A glycine set among hydrophobic side chains marked the site on the target, small, acid-soluble spore protein I from the Terrabacteria group. A 92-residue minibinder covered this site mainly with its second helix. All structures and binding effects were computed rather than measured.

Target sequence: MNIDIRQHIKNNFKNADTDEIKVSIESSISEHDEITLPGMGVFFEILWNYSDESSKEYILKTLKKGLDN

Starting binder, the first working design: SEAAAAMRRVLAKARKLAADPKFHPANLYFDFSLALALLEKYGKDDKELRKLVKAFIDEGLDVLKKRFPDSPAGKEVTQNLKNAEKELKKVQ

Predicted starting complex, target first:
């Protein structure tokens, strides 16, 4: 199954504050990770593209730590 | 179908969250986005998917009206569900 969720994610979150973003992330993680993984991928893309080099380094170190466990 | 199977899982998650006393409309932003994407790509040719998306819309509108009539997030999701309802009627 191949769907493009990017525009729907951007539209539905355009007015979300950081608390609402957090709620959505945590809901995605709890029970239906594989269903909402494309949306989480869009979030990571946004996060990466809007991060400076210091932030990217932090993201990478945190991901590496998690992948090593 | 694979799309209908995915939508069944979305609907099951939404029903579980709607029953949670701590439910917030933003809980469903990803699920709503996925439902719209599935409807857009597969809705014309998948009657089971359309039925599942209709259930998601109808139940979502009811929950938002009863529990979040004045919430800004609730109002935004309500408008998006109404737009999705219009799109669903077009493909039927």
């Amino acid at each position: 199954m191949n769907i493009d969720i990017r525009q729907h994610i951007k539209n539905n979150f355009k007015n979300a504050d950081t608390d609402e973003i957090k709620v959505s992330i945590e809901s995605s993680i709890s029970e239906h990770d594989e269903i909402t993984l494309p949306g989480m991928g869009v979030f990571f893309e946004i996060l990466w593209n809007y991060s400076d080099e210091s932030s990217k380094e932090y993201i990478l170190k945190t991901l590496k730590k998690g992948l090593d466990n | 179908s694979e799309a209908a199977a995915a939508m069944r899982r979305v609907l099951a998650k939404a029903r579980k969250l709607a029953a949670d006393p701590k439910f917030h409309p933003a809980n469903l932003y990803f699920d709503f986005s996925l439902a719209l994407a599935l409807l857009e790509k597969y809705g014309k040719d998948d009657k089971e998917l359309r039925k599942l998306v209709k259930a998601f819309i109808d139940e979502g509108l009811d929950v938002l009206k009863k529990r979040f009539p004045d919430s800004p997030a609730g109002k935004e999701v309500t408008q998006n569900l109404k737009n999705a309802e219009k799109e669903l009627k077009k493909v039927q």

## Mutant 1: Asn80Ala

Binder Asn80, in helix 4, only grazed target Asn12. Against the working design, Asn80Ala was predicted to give a poorer binder and was dropped. No reliable pose emerged, and so marginal a contact did not explain the loss.

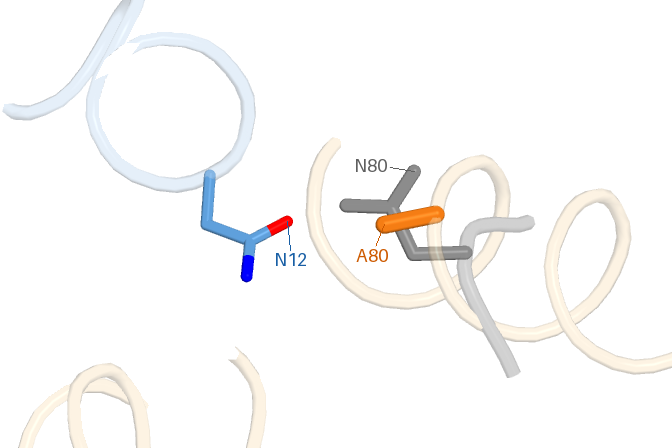
Asn80Ala near target Asn12, with the old side chain gray, the new one orange and target residues blue. Each close-up shows one of several predicted models, with close polar atoms joined by dashes; the discussion ignores those that don't recur across predictions.

## Mutant 2: Leu34Gly

Binder Leu34, in helix 2, rested against target Ile5 and Ile35. With Leu34Gly, predicted binding was poorer. The complex could not be modelled confidently, but glycine probably removed hydrophobic packing and loosened the helix.

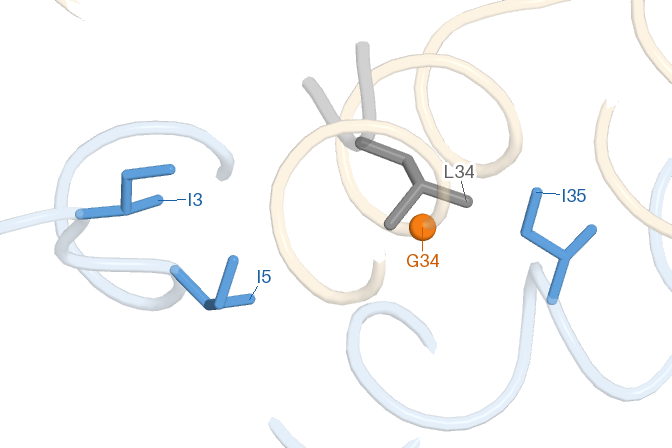
Leu34Gly with target Ile3, Ile5 and Ile35.

## Mutant 3: Phe30Trp

Binder Phe30, in helix 2, filled a pocket of target Ile9, Phe13, Ser24, Ser28, Thr36, Gly39, Met40 and Phe43. Phe30Trp was expected to make the binder a looser partner. Its placement was uncertain; the larger indole may have fitted poorly.

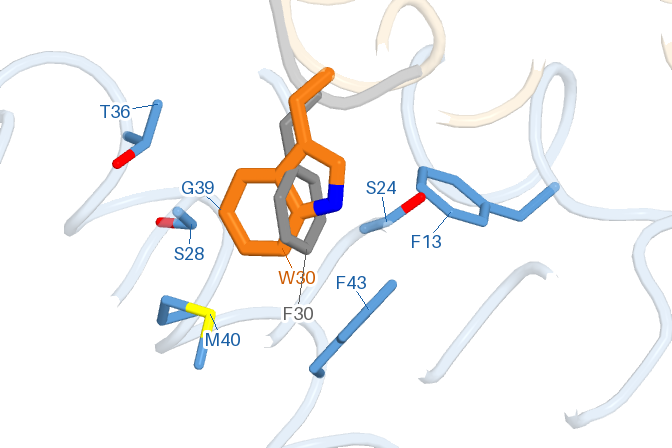
Phe30Trp with target Phe13, Gly39, Met40 and Phe43.

## Mutant 4: Ser33Met

In helix 2, binder Ser33 touched target Ile5, His8 and Ile9 and hydrogen-bonded to Asn12 and the His8 backbone. Ser33Met was predicted to leave a weaker binder. No dependable structure resulted, but methionine lacks the hydroxyl and may have crowded this close approach.

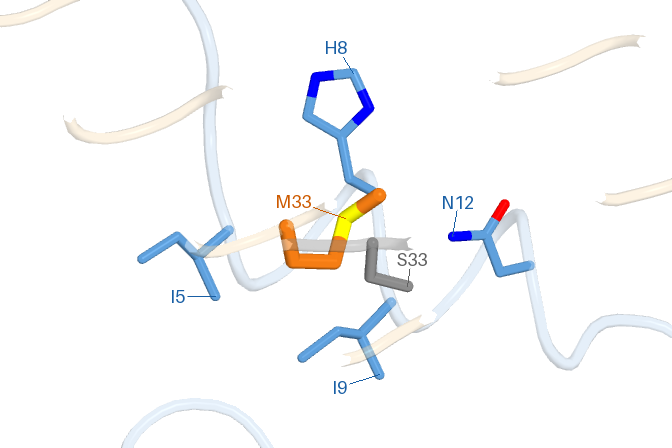
Ser33Met with target Ile5, His8, Ile9 and Asn12.

## Mutant 5: Leu36Tyr

Binder Leu36, in helix 2, lay against target His8. With Leu36Tyr, computed binding was poorer, and the starting sequence remained the working design. The pose was unresolved; a rigid ring was perhaps too bulky here.

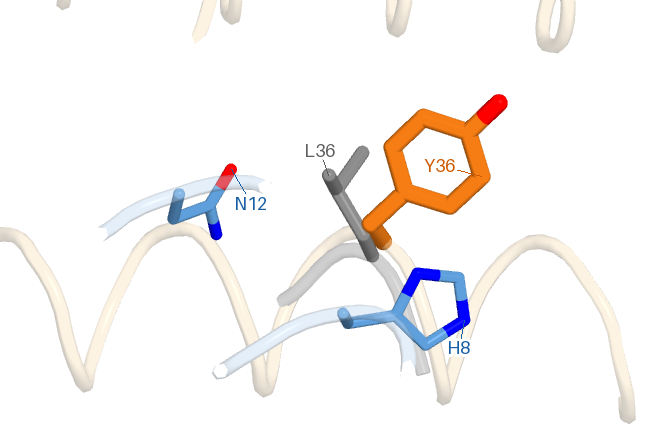
Leu36Tyr with target His8 and Asn12.

## Mutant 6: Glu76Arg

Binder Glu76, in helix 4, touched and hydrogen-bonded to target Asn15. Glu76Arg was expected to make the binder a far tighter partner and was carried forward.

Arginine still touched Asn15 and formed a salt bridge with target Glu20. Binder Tyr29 also gained a hydrogen bond to Glu20, and binder Lys13 paired with target Asp33, although binder Glu2 lost its bond to the target Met1 backbone. Reversing the charge probably suited this acidic surface.

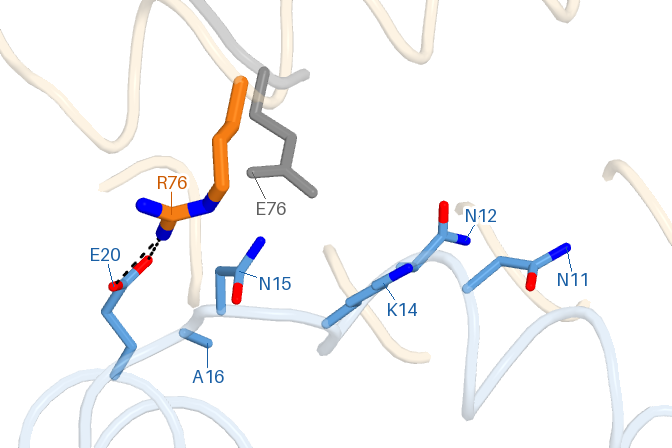
Glu76Arg with target Asn15, Ala16 and Glu20.

## Mutant 7: Leu36Lys+Tyr42Leu

Binder Leu36 touched target His8, while Tyr42, further along helix 2, covered target Met1 and Ile3 and hydrogen-bonded to the Asn2 backbone. Against the working design, the pair was predicted to give a poorer binder. Lys36 kept the His8 contact and bonded to target Asn12, but Leu42 made no lasting contact. Releasing the target's N-terminus was a plausible cause, though neither substitution was tested alone.

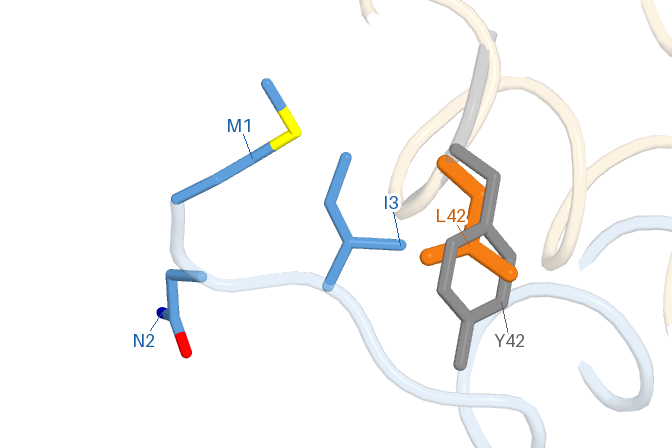
Tyr42Leu with target Met1, Asn2 and Ile3.

## Mutant 8: Leu36Gln

Binder Leu36, beside target His8, was next replaced on its own. With Leu36Gln, predicted binding was better, and the substitution joined the working design. Glutamine retained the packing and added a hydrogen bond to target Asn12, suggesting that a flexible amide suited this polar edge.

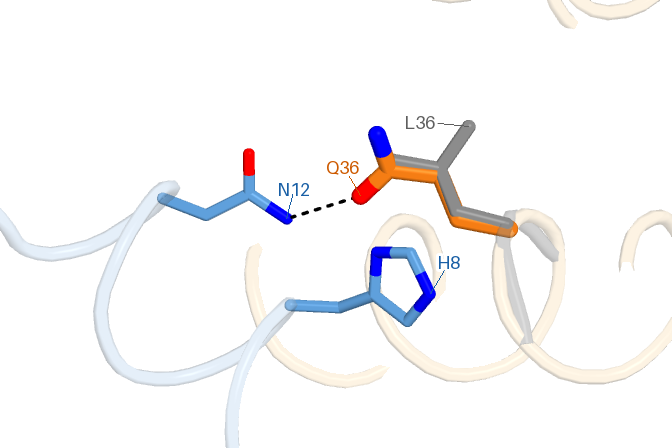
Leu36Gln with target His8 and Asn12.

## Mutant 9: Asn27Gln

Binder Asn27, early in helix 2, bonded through its backbone to target Ser27. Asn27Gln was expected to yield a tighter partner and was kept. The backbone bond persisted, and glutamine also lay against target Val23 and Ser27, probably owing to its extra methylene.

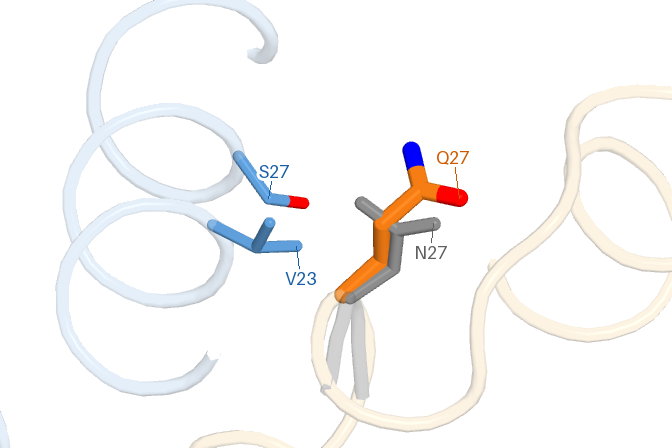
Asn27Gln with target Val23 and Ser27.

## Mutant 10: Arg76His

Binder Arg76 touched target Asn15 and paired with Glu20. Arg76His was predicted to leave a poorer binder, so arginine stayed. Histidine bonded instead to the target Asn11 backbone, and both it and binder Tyr29 were out of contact with Glu20. A shorter, largely neutral side chain presumably could not sustain that network.

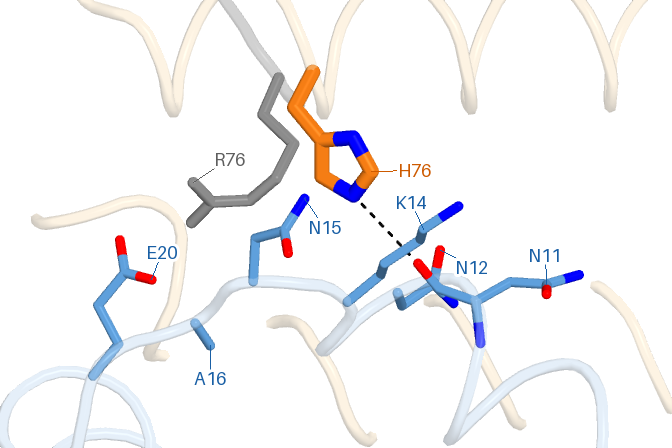
Arg76His with target Asn11, Asn15 and Glu20.

## Mutant 11: Asp31Leu

Binder Asp31, in helix 2, sat near the like charge of target Asp33. With Asp31Leu, computed binding was comparable, and the working design was unchanged. Leucine met target Ile35, and binder Lys13 gained a salt bridge to target Glu31, while binder Arg9 and Lys16 lost their bridges to the target. These changes may have cancelled out.

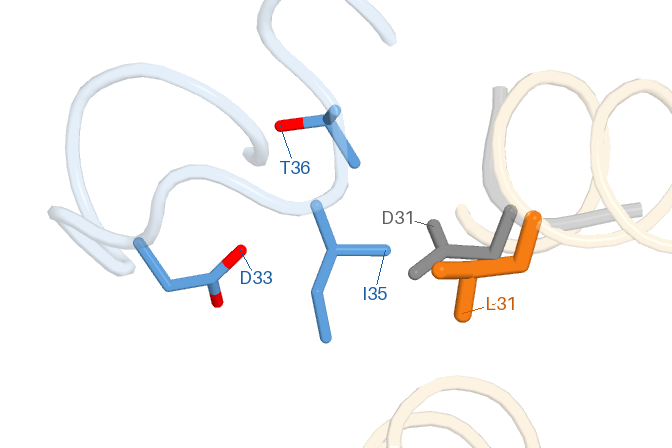
Asp31Leu with target Asp33, Ile35 and Thr36.

## Mutant 12: Phe30Tyr

Binder Phe30 occupied the pocket around target Gly39. Phe30Tyr was expected to make the binder a far looser partner. The ring kept its neighbours except target Ser28, but its hydroxyl found no hydrogen bond to the target. Burying an unsatisfied polar group was the likely cost.

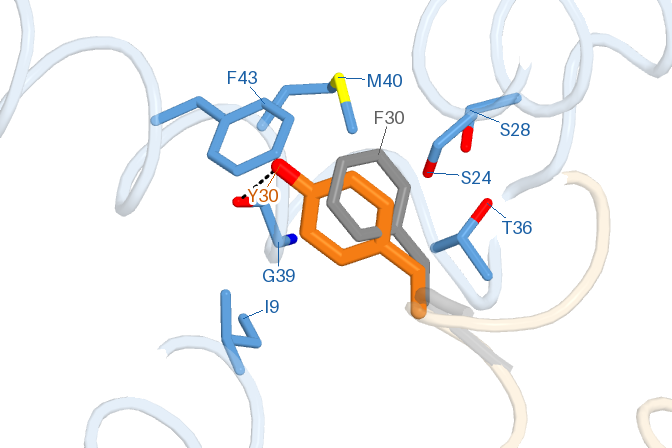
Phe30Tyr with target Ile9, Ser28, Gly39 and Phe43.

## Mutant 13: Asp31Leu+Phe32Ile

In helix 2, binder Asp31 lay near target Asp33, and binder Phe32 leaned on target Asn12. The pair was predicted to give a better binder and was carried forward.

Leu31 met target Ile35, whereas Ile32 scarcely reached Asn12. Binder Lys13 gained contacts with target Glu31, Asp33 and Ile35, while binder Gln27 lost its backbone bond and its contact with target Val23. Since Asp31Leu alone had been neutral, Phe32Ile apparently contributed, by itself or with Leu31, although its contacts did not show how.

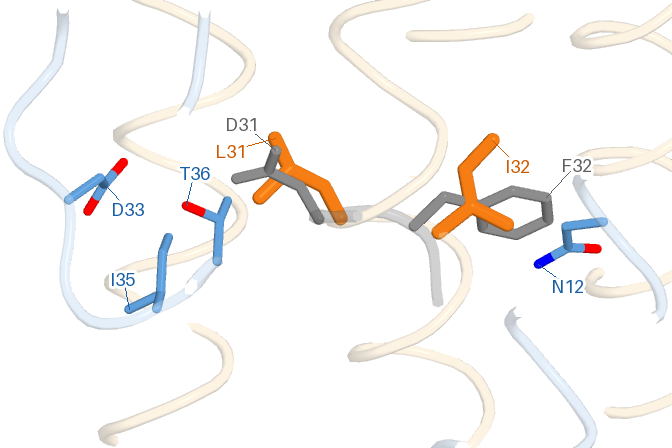
Asp31Leu+Phe32Ile with target Asn12, Asp33 and Ile35.

## Mutant 14: Tyr29His+Ser33Leu

Binder Tyr29, in helix 2, touched target Asn12, Phe13 and Ala16 and hydrogen-bonded to Glu20. Binder Ser33 sat against target Ile5, His8 and Ile9 and bonded to Asn12. With both substitutions, predicted binding was far poorer.

His29 retained only Phe13 and the Glu20 bond, Leu33 lost the Asn12 bond, and binder Phe30, Leu34 and Leu38 each lost a hydrophobic neighbour. Bulk at position 33 may have shifted the helix, consistent with Ser33Met, but the two effects were not separated.

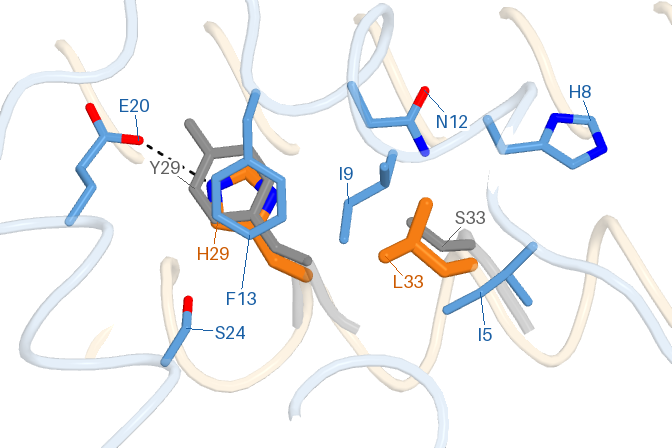
Tyr29His+Ser33Leu with target His8, Asn12, Phe13 and Glu20.

## Mutant 15: Glu40Pro

Binder Glu40, in helix 2, hydrogen-bonded to target His8. Glu40Pro was expected to produce a much looser partner. Proline made no persistent target contact and, lacking a backbone amide hydrogen, probably also distorted the helix.

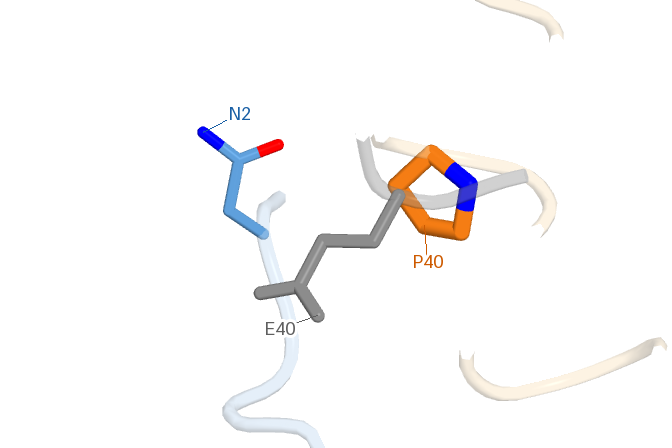
Glu40Pro near target Asn2, with the old binder superimposed on the new pose.

## Mutant 16: Phe30Trp

Binder Phe30, still in the pocket around target Gly39, was again changed to tryptophan. Against the updated working design, this was predicted to give a poorer binder. The indole kept every pocket contact and reached target Ile25, but binder Lys13 and Leu31 lost target Ile35, and binder Leu17 lost target Glu31. Accommodating the larger ring seemingly cost packing nearby.

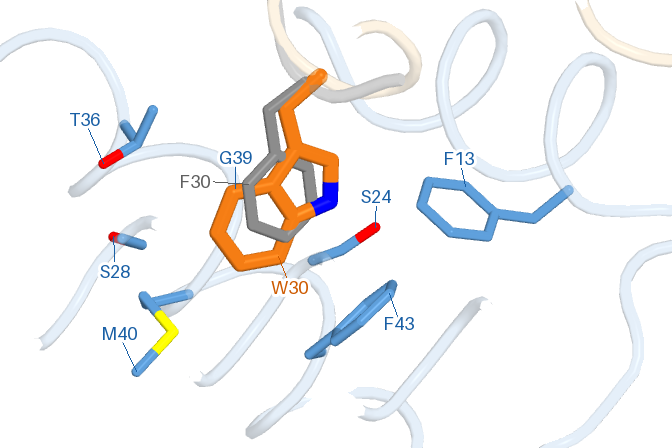
Phe30Trp with target Phe13, Ser24, Gly39 and Phe43.

## Mutant 17: Asn80Leu

Binder Asn80 now touched target Asn12 and hydrogen-bonded to its backbone. With Asn80Leu, modelled binding was comparable, and asparagine was retained. Leucine kept the packing without the bond. Given the earlier alanine result, size may have mattered more than polarity, although the backgrounds differed.

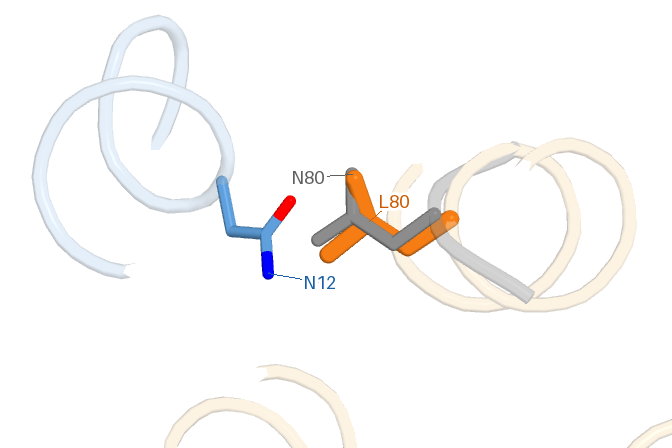
Asn80Leu with target Asn12.

## Resulting design

The best design carried Asn27Gln+Asp31Leu+Phe32Ile+Leu36Gln+Glu76Arg. Its interface was modelled with confidence, and it was predicted to bind far better than the starting binder.

Final sequence: SEAAAAMRRVLAKARKLAADPKFHPAQLYFLISLAQALLEKYGKDDKELRKLVKAFIDEGLDVLKKRFPDSPAGKRVTQNLKNAEKELKKVQ

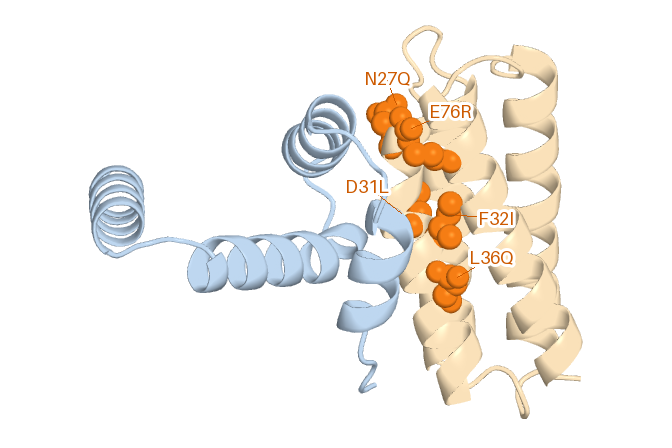
The final complex, with the target pale blue, the binder pale orange and side chains differing from the start as orange spheres.

## What the target wanted from a binder

The predictions favoured an intact helix 2 with phenylalanine at binder position 30 in the pocket around target Gly39, leucine at 34 against target Ile5 and Ile35, and a small serine at 33. Around this core, they favoured glutamines at binder positions 27 and 36, and arginine at 76, which ultimately paired with target Asp17 and Glu20. Binder Leu31 and Ile32 were favoured together, and position 80 accepted asparagine or leucine. Binder Tyr29 and Tyr42 appeared worth keeping, though neither was varied alone.

In the binder, the predictions disfavoured a larger or hydroxylated ring at 30, bulk at 33, glycine at 34, tyrosine at 36, proline at 40, glutamate or histidine at 76, and alanine at 80.